Biochemist: The target is a DUF892 family protein from an unclassified Azospirillum.

Target sequence: MTELEYLNRHHEVTETYIGLARLRLQEGLPGEAGRLLDHCCQKLNELREERMGPELTAKAKAAGLIA

Starting nanobody, numbered sequentially along the chain: QVQLQESGGGLVQAGGSLRLSCAASGRTSSLKWMGWFRKAPGKEREFVAAIIWEPDFPYYADSVKGRFAFSRDNAKNTVYLQMNSLKPEDTAVYYCVATSKLVDIRRFIEYVDYWGQGTQVTVSS

In silico complex, binder last:
């Protein structure tokens, strides 16, 4: 994927899931807000791996730069 | 392209229940939100309920919270709206809606890509 596609998708994921988590907090549902934020982190990790590709991802994990 | 097909509308007495269904077909793997809007005569279209496809969290308008329940069947690409404790003010044409855009629920209406044809729900007093 291109750098522009990556930056746009990163913004979409963060804006959407952080926004939804804030709504759950306002409703007094911190457990559900936490699951939305966990999901946000999961999506961002997937996006980073898609951008890097399997070879670079494996090197970064082996070097301890990502989990 | 996605096509949406509603069913389950009808006439019911106040206090009764109906279950709406919406089957999605076509390129459904790209969908991020599905939901329901309604249009009553003389009123603007209003949001009723929606679900973000992943992680499958439902959201409701204040006027229907506690009475309506949204669910989905992934095997059939179908969503349901269980409507309980119906009131005459719930009378409207109900539209199934969807988008392929990942957006906050508060902006969902601005990004609706697909509309169904609508199904009439009439609640008599």
């Amino acid at each position: 994927m291109t750098e522009l596609e990556y930056l746009n998708r990163h913004h979409e994921v963060t804006e959407t899931y952080i926004g939804l988590a804030r709504l759950r907090l306002q409703e007094g549902l911190p457990g559900e807000a936490g699951r939305l934020l966990d999901h946000c982190c999961q999506k961002l990790n997937e996006l980073r791996e898609e951008r890097m590709g399997p070879e670079l991802t494996a090197k970064a994990k082996a070097a301890g730069l990502i989990a | 392209q996605v096509q949406l097909q509603e069913s389950g509308g009808g006439l019911v007495q106040a206090g009764g229940s109906l279950r709406l269904s919406c089957a999605a077909s076509g390129r459904t793997s790209s969908l991020k939100w599905m939901g329901w809007f309604r249009k009553a005569p003389g009123k603007e279209r209003e949001f009723v309920a929606a679900i973000i496809w992943e992680p499958d969290f439902p959201y409701y308008a204040d006027s229907v919270k506690g009475r309506f329940a949204f669910s989905r069947d992934n095997a059939k690409n179908t969503v349901y709206l269980q409507m309980n404790s119906l009131k005459p003010e719930d009378t409207a044409v109900y539209y199934c809606v969807a988008t392929s855009k990942l957006v906050d629920i508060r902006r969902f209406i601005e990004y609706v890509d697909y509309w169904g044809q609508g199904t009439q729900v009439t609640v008599s007093s």

Structural biologist: All structures here are predicted, and the binding outcomes are computed from them rather than measured.

Biochemist: The first round changes the binder's CDR3: leucine 102 to phenylalanine, valine 103 to asparagine and arginine 107 to lysine. What do those residues touch?

Structural biologist: Leu102 rests against the target's Glu12, Val13, Thr16 and Tyr17, with a backbone hydrogen bond to Thr16. Val103 grazes Thr16, and Arg107 has no lasting contact. The result is a large predicted loss, with no reliable pose. An aromatic ring may fit poorly at 102, though the edits cannot be separated.

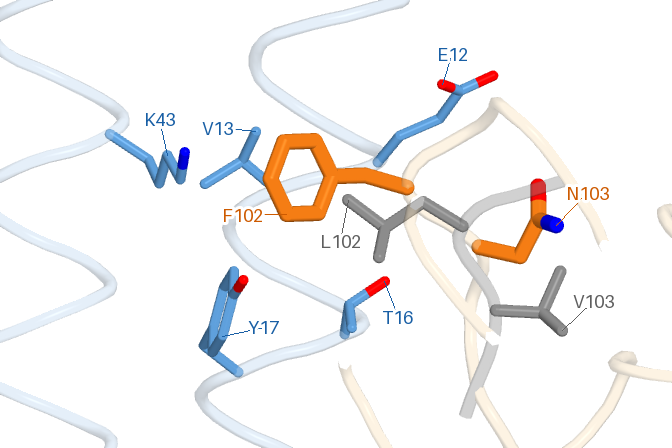
Leucine 102 to phenylalanine and valine 103 to asparagine near target Val13, Thr16 and Tyr17, with old side chains gray, new ones orange and target residues blue. In every panel, a dashed line is a polar contact in that particular model; the text counts only contacts that most of the models share.

Biochemist: What about tryptophan 53 to leucine in CDR2 and isoleucine 109 to arginine in CDR3?

Structural biologist: Neither original residue steadily touches the target. Predicted binding is much stronger, and this becomes the best design so far. The replacements make no steady contact either, so contacts don't explain the gain.

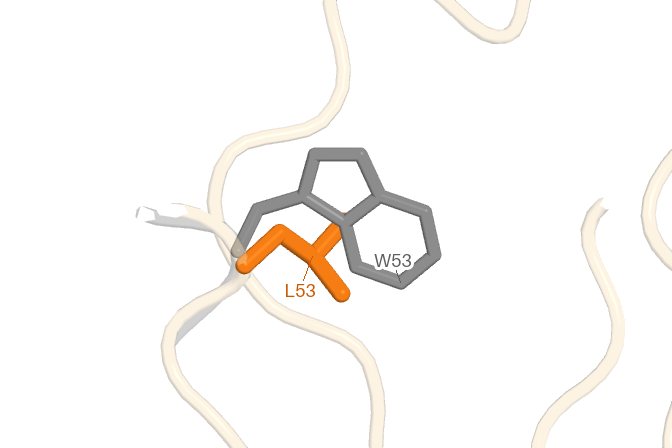
Tryptophan 53 to leucine, with no target residue close enough to draw.

Biochemist: Next come tyrosine 59 to asparagine, leucine 102 to tyrosine and arginine 107 to phenylalanine.

Structural biologist: The binder's Tyr59 lies against target Leu20, Leu23 and Arg24, Leu102 against Val13, Thr16 and Tyr17, and Arg107 brushes Glu15. These edits are expected to hurt badly, and no dependable pose emerges. A ring at 102 is again suspect, as is removing the one at 59.

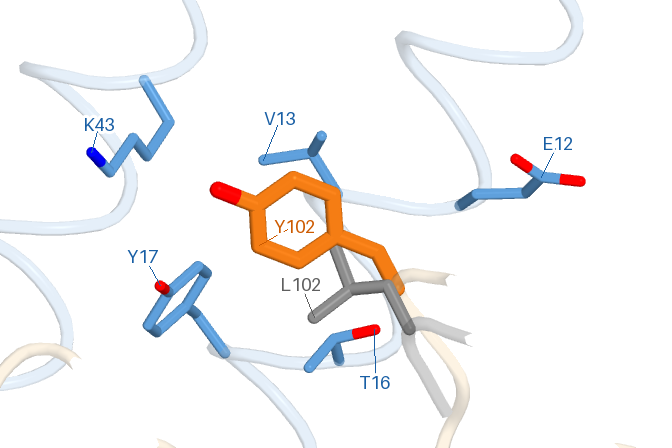
Leucine 102 to tyrosine near target Val13, Thr16 and Tyr17.

Biochemist: And methionine 34 to valine in CDR1, with isoleucine 52 to leucine and proline 58 to isoleucine in CDR2?

Structural biologist: Met34 has no steady contact, Ile52 touches target Tyr17 and Leu20, and Pro58 has a backbone hydrogen bond to Arg24. This is a predicted gain, and all three edits carry forward. Leu52 keeps Tyr17, and Ile58 keeps the bond. The binder's Phe57 leaves Glu32 and Arg35 for Leu20, which Tyr59 releases, while Arg106 bonds to the backbone of target Gly19. Seating Phe57 on a hydrophobic residue may be the benefit.

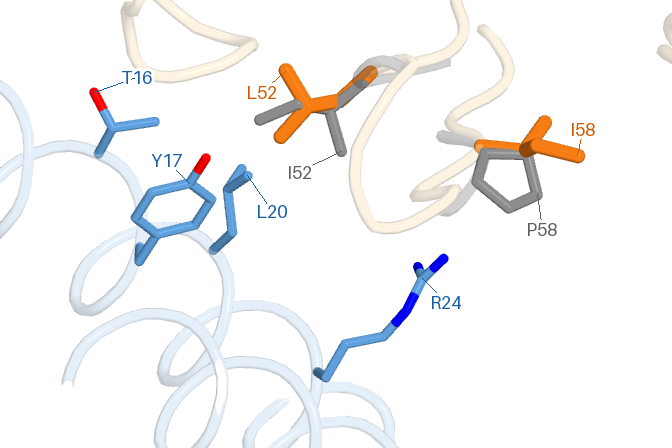
Isoleucine 52 to leucine and proline 58 to isoleucine near target Tyr17, Leu20 and Arg24.

Biochemist: How does leucine 102 to glutamate fare, with arginine 106 to lysine?

Structural biologist: Leu102 covers target Val13, Thr16 and Tyr17, and Arg106 holds Gly19. The pair is computed to be strongly unfavorable. Glu102 forms salt bridges with target Arg9 and Lys43 but leaves Val13. The binder's Glu54 loses its own bridge to Lys43, and Lys106 makes no steady contact. New charge pairs apparently cannot replace the hydrophobic packing.

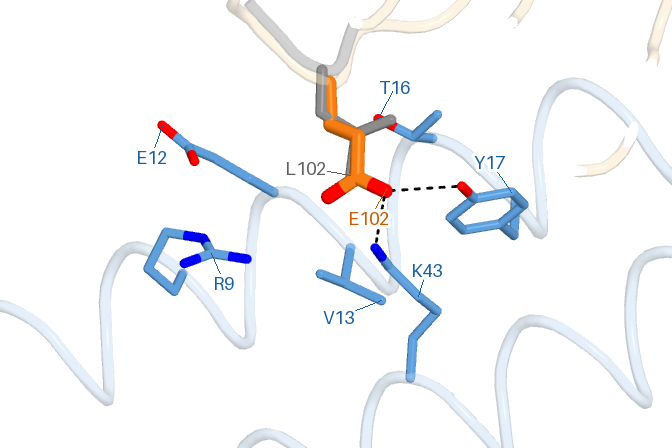
Leucine 102 to glutamate near target Arg9, Val13, Tyr17 and Lys43.

Biochemist: What happens with glutamate 110 to glycine and valine 112 to isoleucine?

Structural biologist: Both CDR3 residues lack steady target contacts. Predicted binding is essentially unchanged, so the edits are not kept. The replacements also stay clear, which probably explains the indifference.

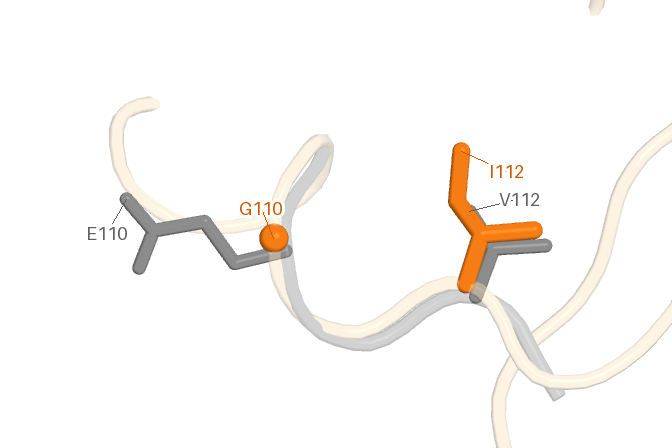
Glutamate 110 to glycine and valine 112 to isoleucine, with no target residue within drawing range.

Biochemist: Now take glutamate 54 to tyrosine, leucine 102 to histidine and valine 103 to glutamate.

Structural biologist: Glu54 forms a salt bridge with target Lys43, touches His39 and has a backbone hydrogen bond to Tyr17. Leu102 occupies its patch around Val13, and Val103 grazes Thr16. Predicted binding is far weaker, without a trustworthy pose. Removing the charge at 54 or making 102 more polar could each be responsible.

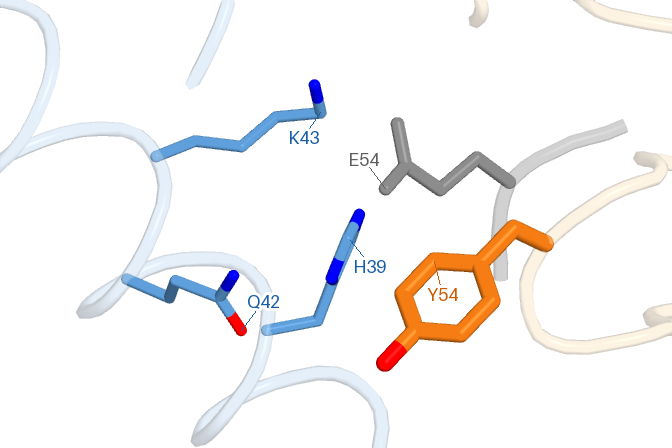
Glutamate 54 to tyrosine near target His39, Gln42 and Lys43.

Biochemist: What about leucine 52 to methionine, phenylalanine 57 to leucine and valine 103 to glutamine?

Structural biologist: Leu52 touches target Tyr17, Phe57 spans Leu20, Arg24 and Leu36, and Val103 skims Thr16. A large predicted loss follows. Met52 adds Leu20 and Gln103 still skims Thr16, but Leu57 abandons Leu20 and Arg24 for Glu32 and Arg35. The binder's Leu102 also loses its bond to Thr16. Leucine may be too small to span the ring's site.

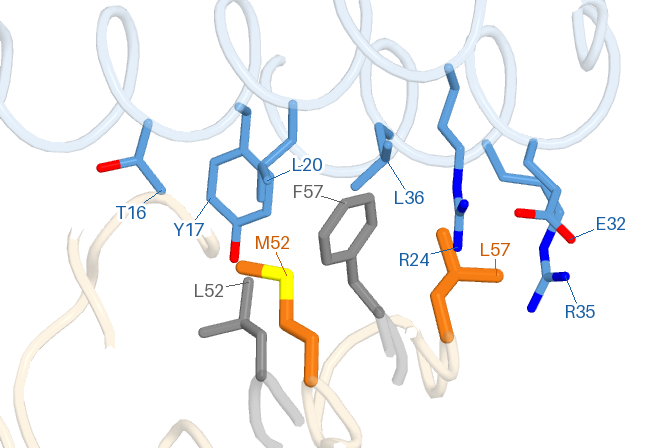
Phenylalanine 57 to leucine and leucine 52 to methionine near target Tyr17, Leu20, Arg24 and Leu36.

Biochemist: Another round combines phenylalanine 57 to leucine, isoleucine 58 to serine and tyrosine 59 to glycine.

Structural biologist: This stretch of CDR2 covers target Leu20, Arg24 and Leu36 through Phe57, bonds to Arg24 through Ile58, and touches Leu23 through Tyr59. It is expected to hurt considerably, and the model finds no convincing pose. Shrinking all three plausibly removes too much packing surface.

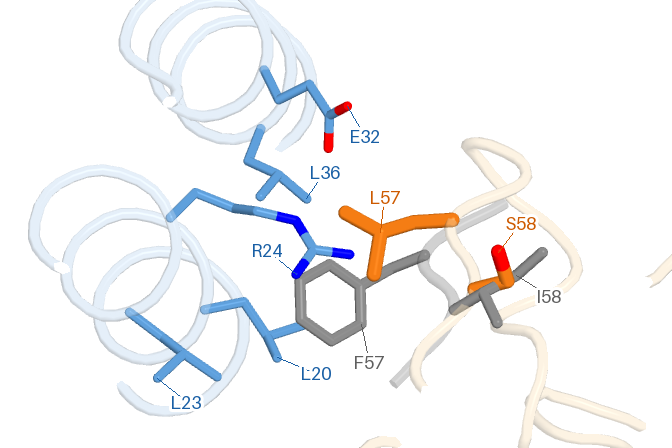
Phenylalanine 57 to leucine and isoleucine 58 to serine near target Leu20, Arg24 and Leu36.

Biochemist: And phenylalanine 57 to methionine, isoleucine 105 to arginine and arginine 107 to leucine?

Structural biologist: Phe57 and Ile105 both lean on target Leu20, and Arg107 has a salt bridge to Glu15. The combination is computed to be very unfavorable, with the pose uncertain. Placing a charge against Leu20 could be costly, as could losing the ring or the bridge.

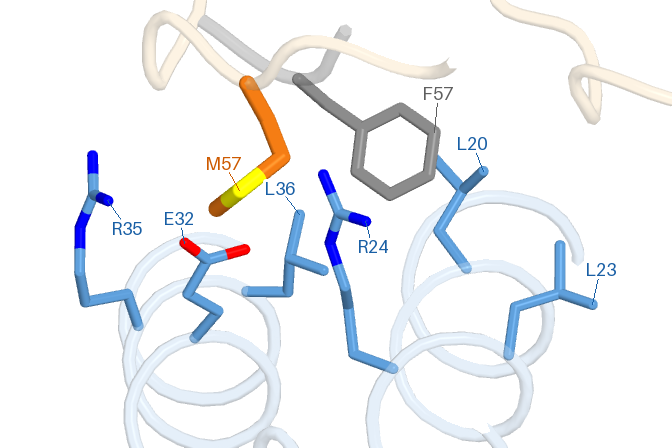
Phenylalanine 57 to methionine near target Leu20, Arg24 and Leu36.

Biochemist: How about proline 55 to serine with isoleucine 58 to tyrosine?

Structural biologist: Pro55 touches target Leu36 and His39 and has a backbone hydrogen bond to Arg35, as Ile58 does to Arg24. There is no clear predicted gain or loss, and neither edit is kept. Ser55 trades Leu36 for Tyr17, and both bonds survive. Bonds made through the backbone probably leave these side chains free to vary.

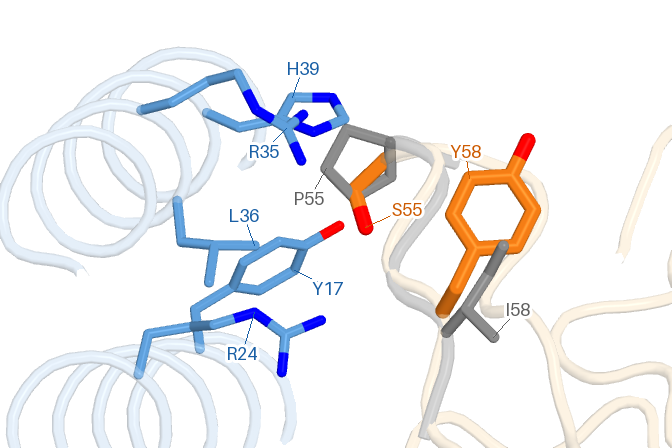
Proline 55 to serine and isoleucine 58 to tyrosine near target Tyr17, Arg24, Arg35 and His39.

Biochemist: Suppose isoleucine 58 to tyrosine comes with tyrosine 59 to glycine and isoleucine 105 to alanine.

Structural biologist: Those residues meet target Arg24, Leu23 and Leu20, respectively. Predicted binding is much weaker. Tyr58 keeps the backbone bond, but Gly59 loses contact, Ala105 only brushes Leu20 and Leu23, and the binder's Arg106 releases Gly19. Since Tyr58 is tolerated in the previous round, the two shortened residues are likelier causes.

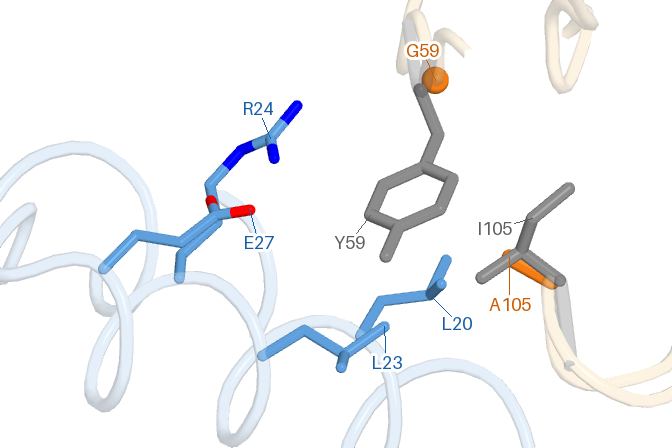
Isoleucine 105 to alanine and tyrosine 59 to glycine near target Leu20, Leu23 and Arg24.

Biochemist: What comes of proline 55 to alanine, arginine 106 to proline and valine 112 to isoleucine?

Structural biologist: Pro55 meets target Arg35, Leu36 and His39, Arg106 bonds to Gly19, and Val112 has no steady partner. The set is computed to be about neutral and is not adopted. Ala55 keeps Arg35 and His39 and reaches Tyr17. Pro106 loses Gly19, so that bond looks dispensable. The binder's Ile105 also slips off Leu20, perhaps offset by Lys65 pairing with target Glu27.

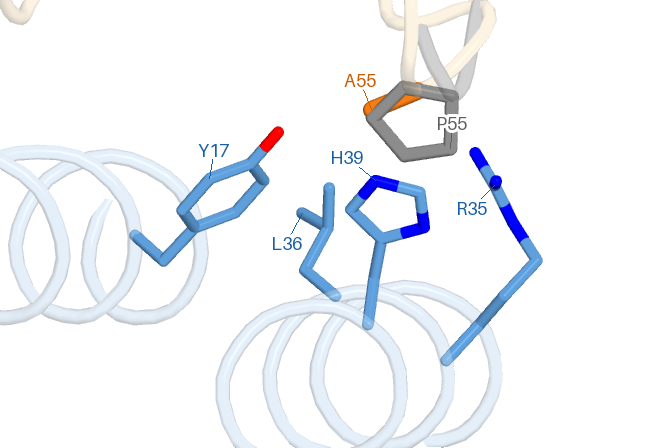
Proline 55 to alanine near target Tyr17, Arg35, Leu36 and His39.

Biochemist: Then there are leucine 102 to aspartate, valine 103 to tryptophan and aspartate 104 to serine.

Structural biologist: Leu102 sits on target Val13, Thr16 and Tyr17, while Val103 and Asp104 only skim the helix around Thr16. This is a large predicted loss, with no credible pose. A short, charged residue likely suits the leucine's site poorly, although bulky Trp103 could contribute.

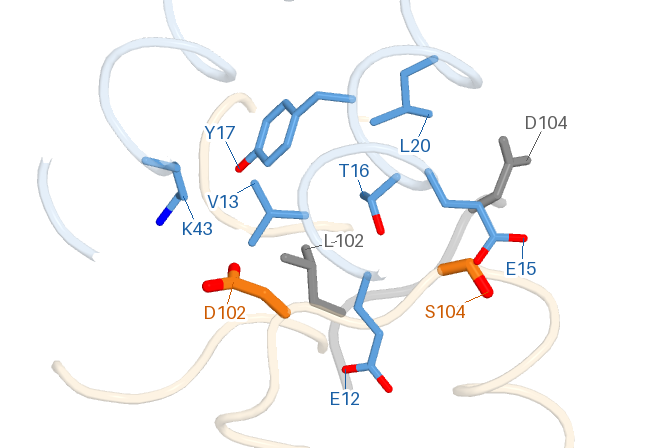
Leucine 102 to aspartate and aspartate 104 to serine near target Val13, Thr16, Tyr17 and Leu20.

Biochemist: What about proline 55 to alanine, isoleucine 58 to glutamine and glutamate 110 to glycine?

Structural biologist: Pro55 and Ile58 make their backbone bonds to target Arg35 and Arg24, and Glu110 has no steady contact. The edits are expected to help, giving a new best design so far. Both bonds persist and Ala55 reaches Tyr17. The binder's Glu54 leaves His39, settles against Lys43 and bonds to Tyr17 through its side chain. Similar shifts appear in neutral rounds, so they hardly explain the gain. Gln58 is the new ingredient, but it is not isolated.

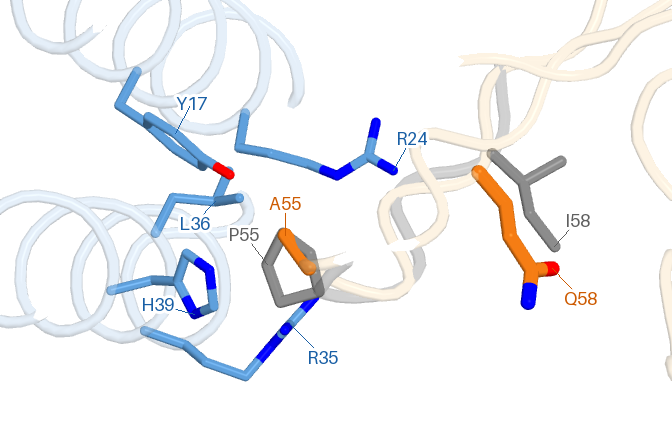
Proline 55 to alanine and isoleucine 58 to glutamine near target Tyr17, Arg24, Arg35 and His39.

Biochemist: And glutamate 54 to tryptophan, phenylalanine 57 to tyrosine and lysine 101 to glutamate?

Structural biologist: Glu54 engages target Tyr17 and Lys43, Phe57 covers Leu20, Arg24 and Leu36, and Lys101 has no steady contact. Predicted binding is far weaker, and no pose is reliable. Tryptophan cannot form the salt bridge, and a hydroxyl at 57 may sit poorly among leucines.

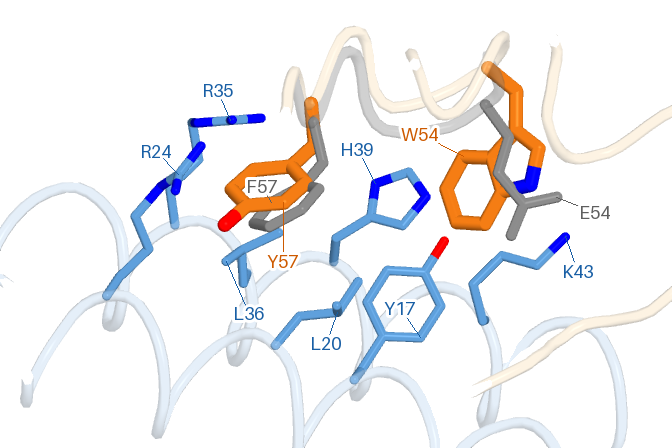
Glutamate 54 to tryptophan and phenylalanine 57 to tyrosine, overlaid on the earlier design's pose near target Tyr17, Leu20, Leu36 and Lys43.

Biochemist: Which design is best overall?

Structural biologist: The one carrying Val34, Leu52, Leu53, Ala55, Gln58, Arg109 and Gly110. Its interface is confidently modelled, and its predicted binding is much stronger than the starting nanobody's.

Final sequence: QVQLQESGGGLVQAGGSLRLSCAASGRTSSLKWVGWFRKAPGKEREFVAAILLEADFQYYADSVKGRFAFSRDNAKNTVYLQMNSLKPEDTAVYYCVATSKLVDIRRFRGYVDYWGQGTQVTVSS

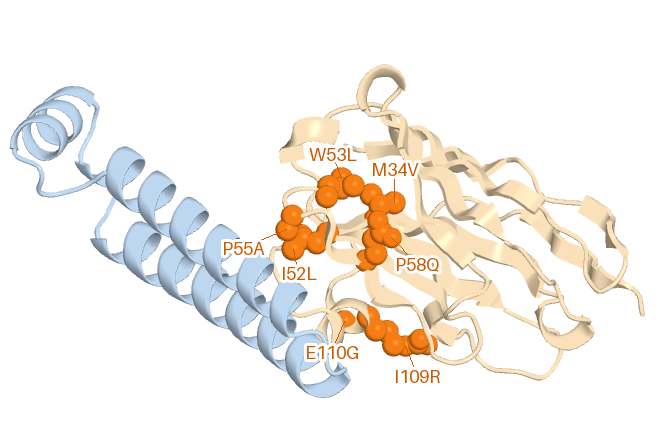
The final complex, with the target pale blue, the binder pale orange and side chains that differ from the start as orange spheres.

Biochemist: So what does this target want from a binder?

Structural biologist: The predictions favor hydrophobic cover for its helical face. That means leucine at binder position 102 against Val13, Thr16 and Tyr17, phenylalanine at 57 across Leu20, Arg24 and Leu36, Leu52 on Tyr17, and Trp33 and Ile105 on Leu20. Around these, they favor glutamate at 54 for Lys43, while Arg107 pairs with Glu15. Positions 55 and 58 bond through their backbones and accept varied side chains, and edits away from the contacts can matter too.

They disfavor rings or charges at 102, aromatics at 54, replacing Phe57, and shrinking 59 or 105. Each of those warnings comes from combined edits, so the blame on any single position remains an inference.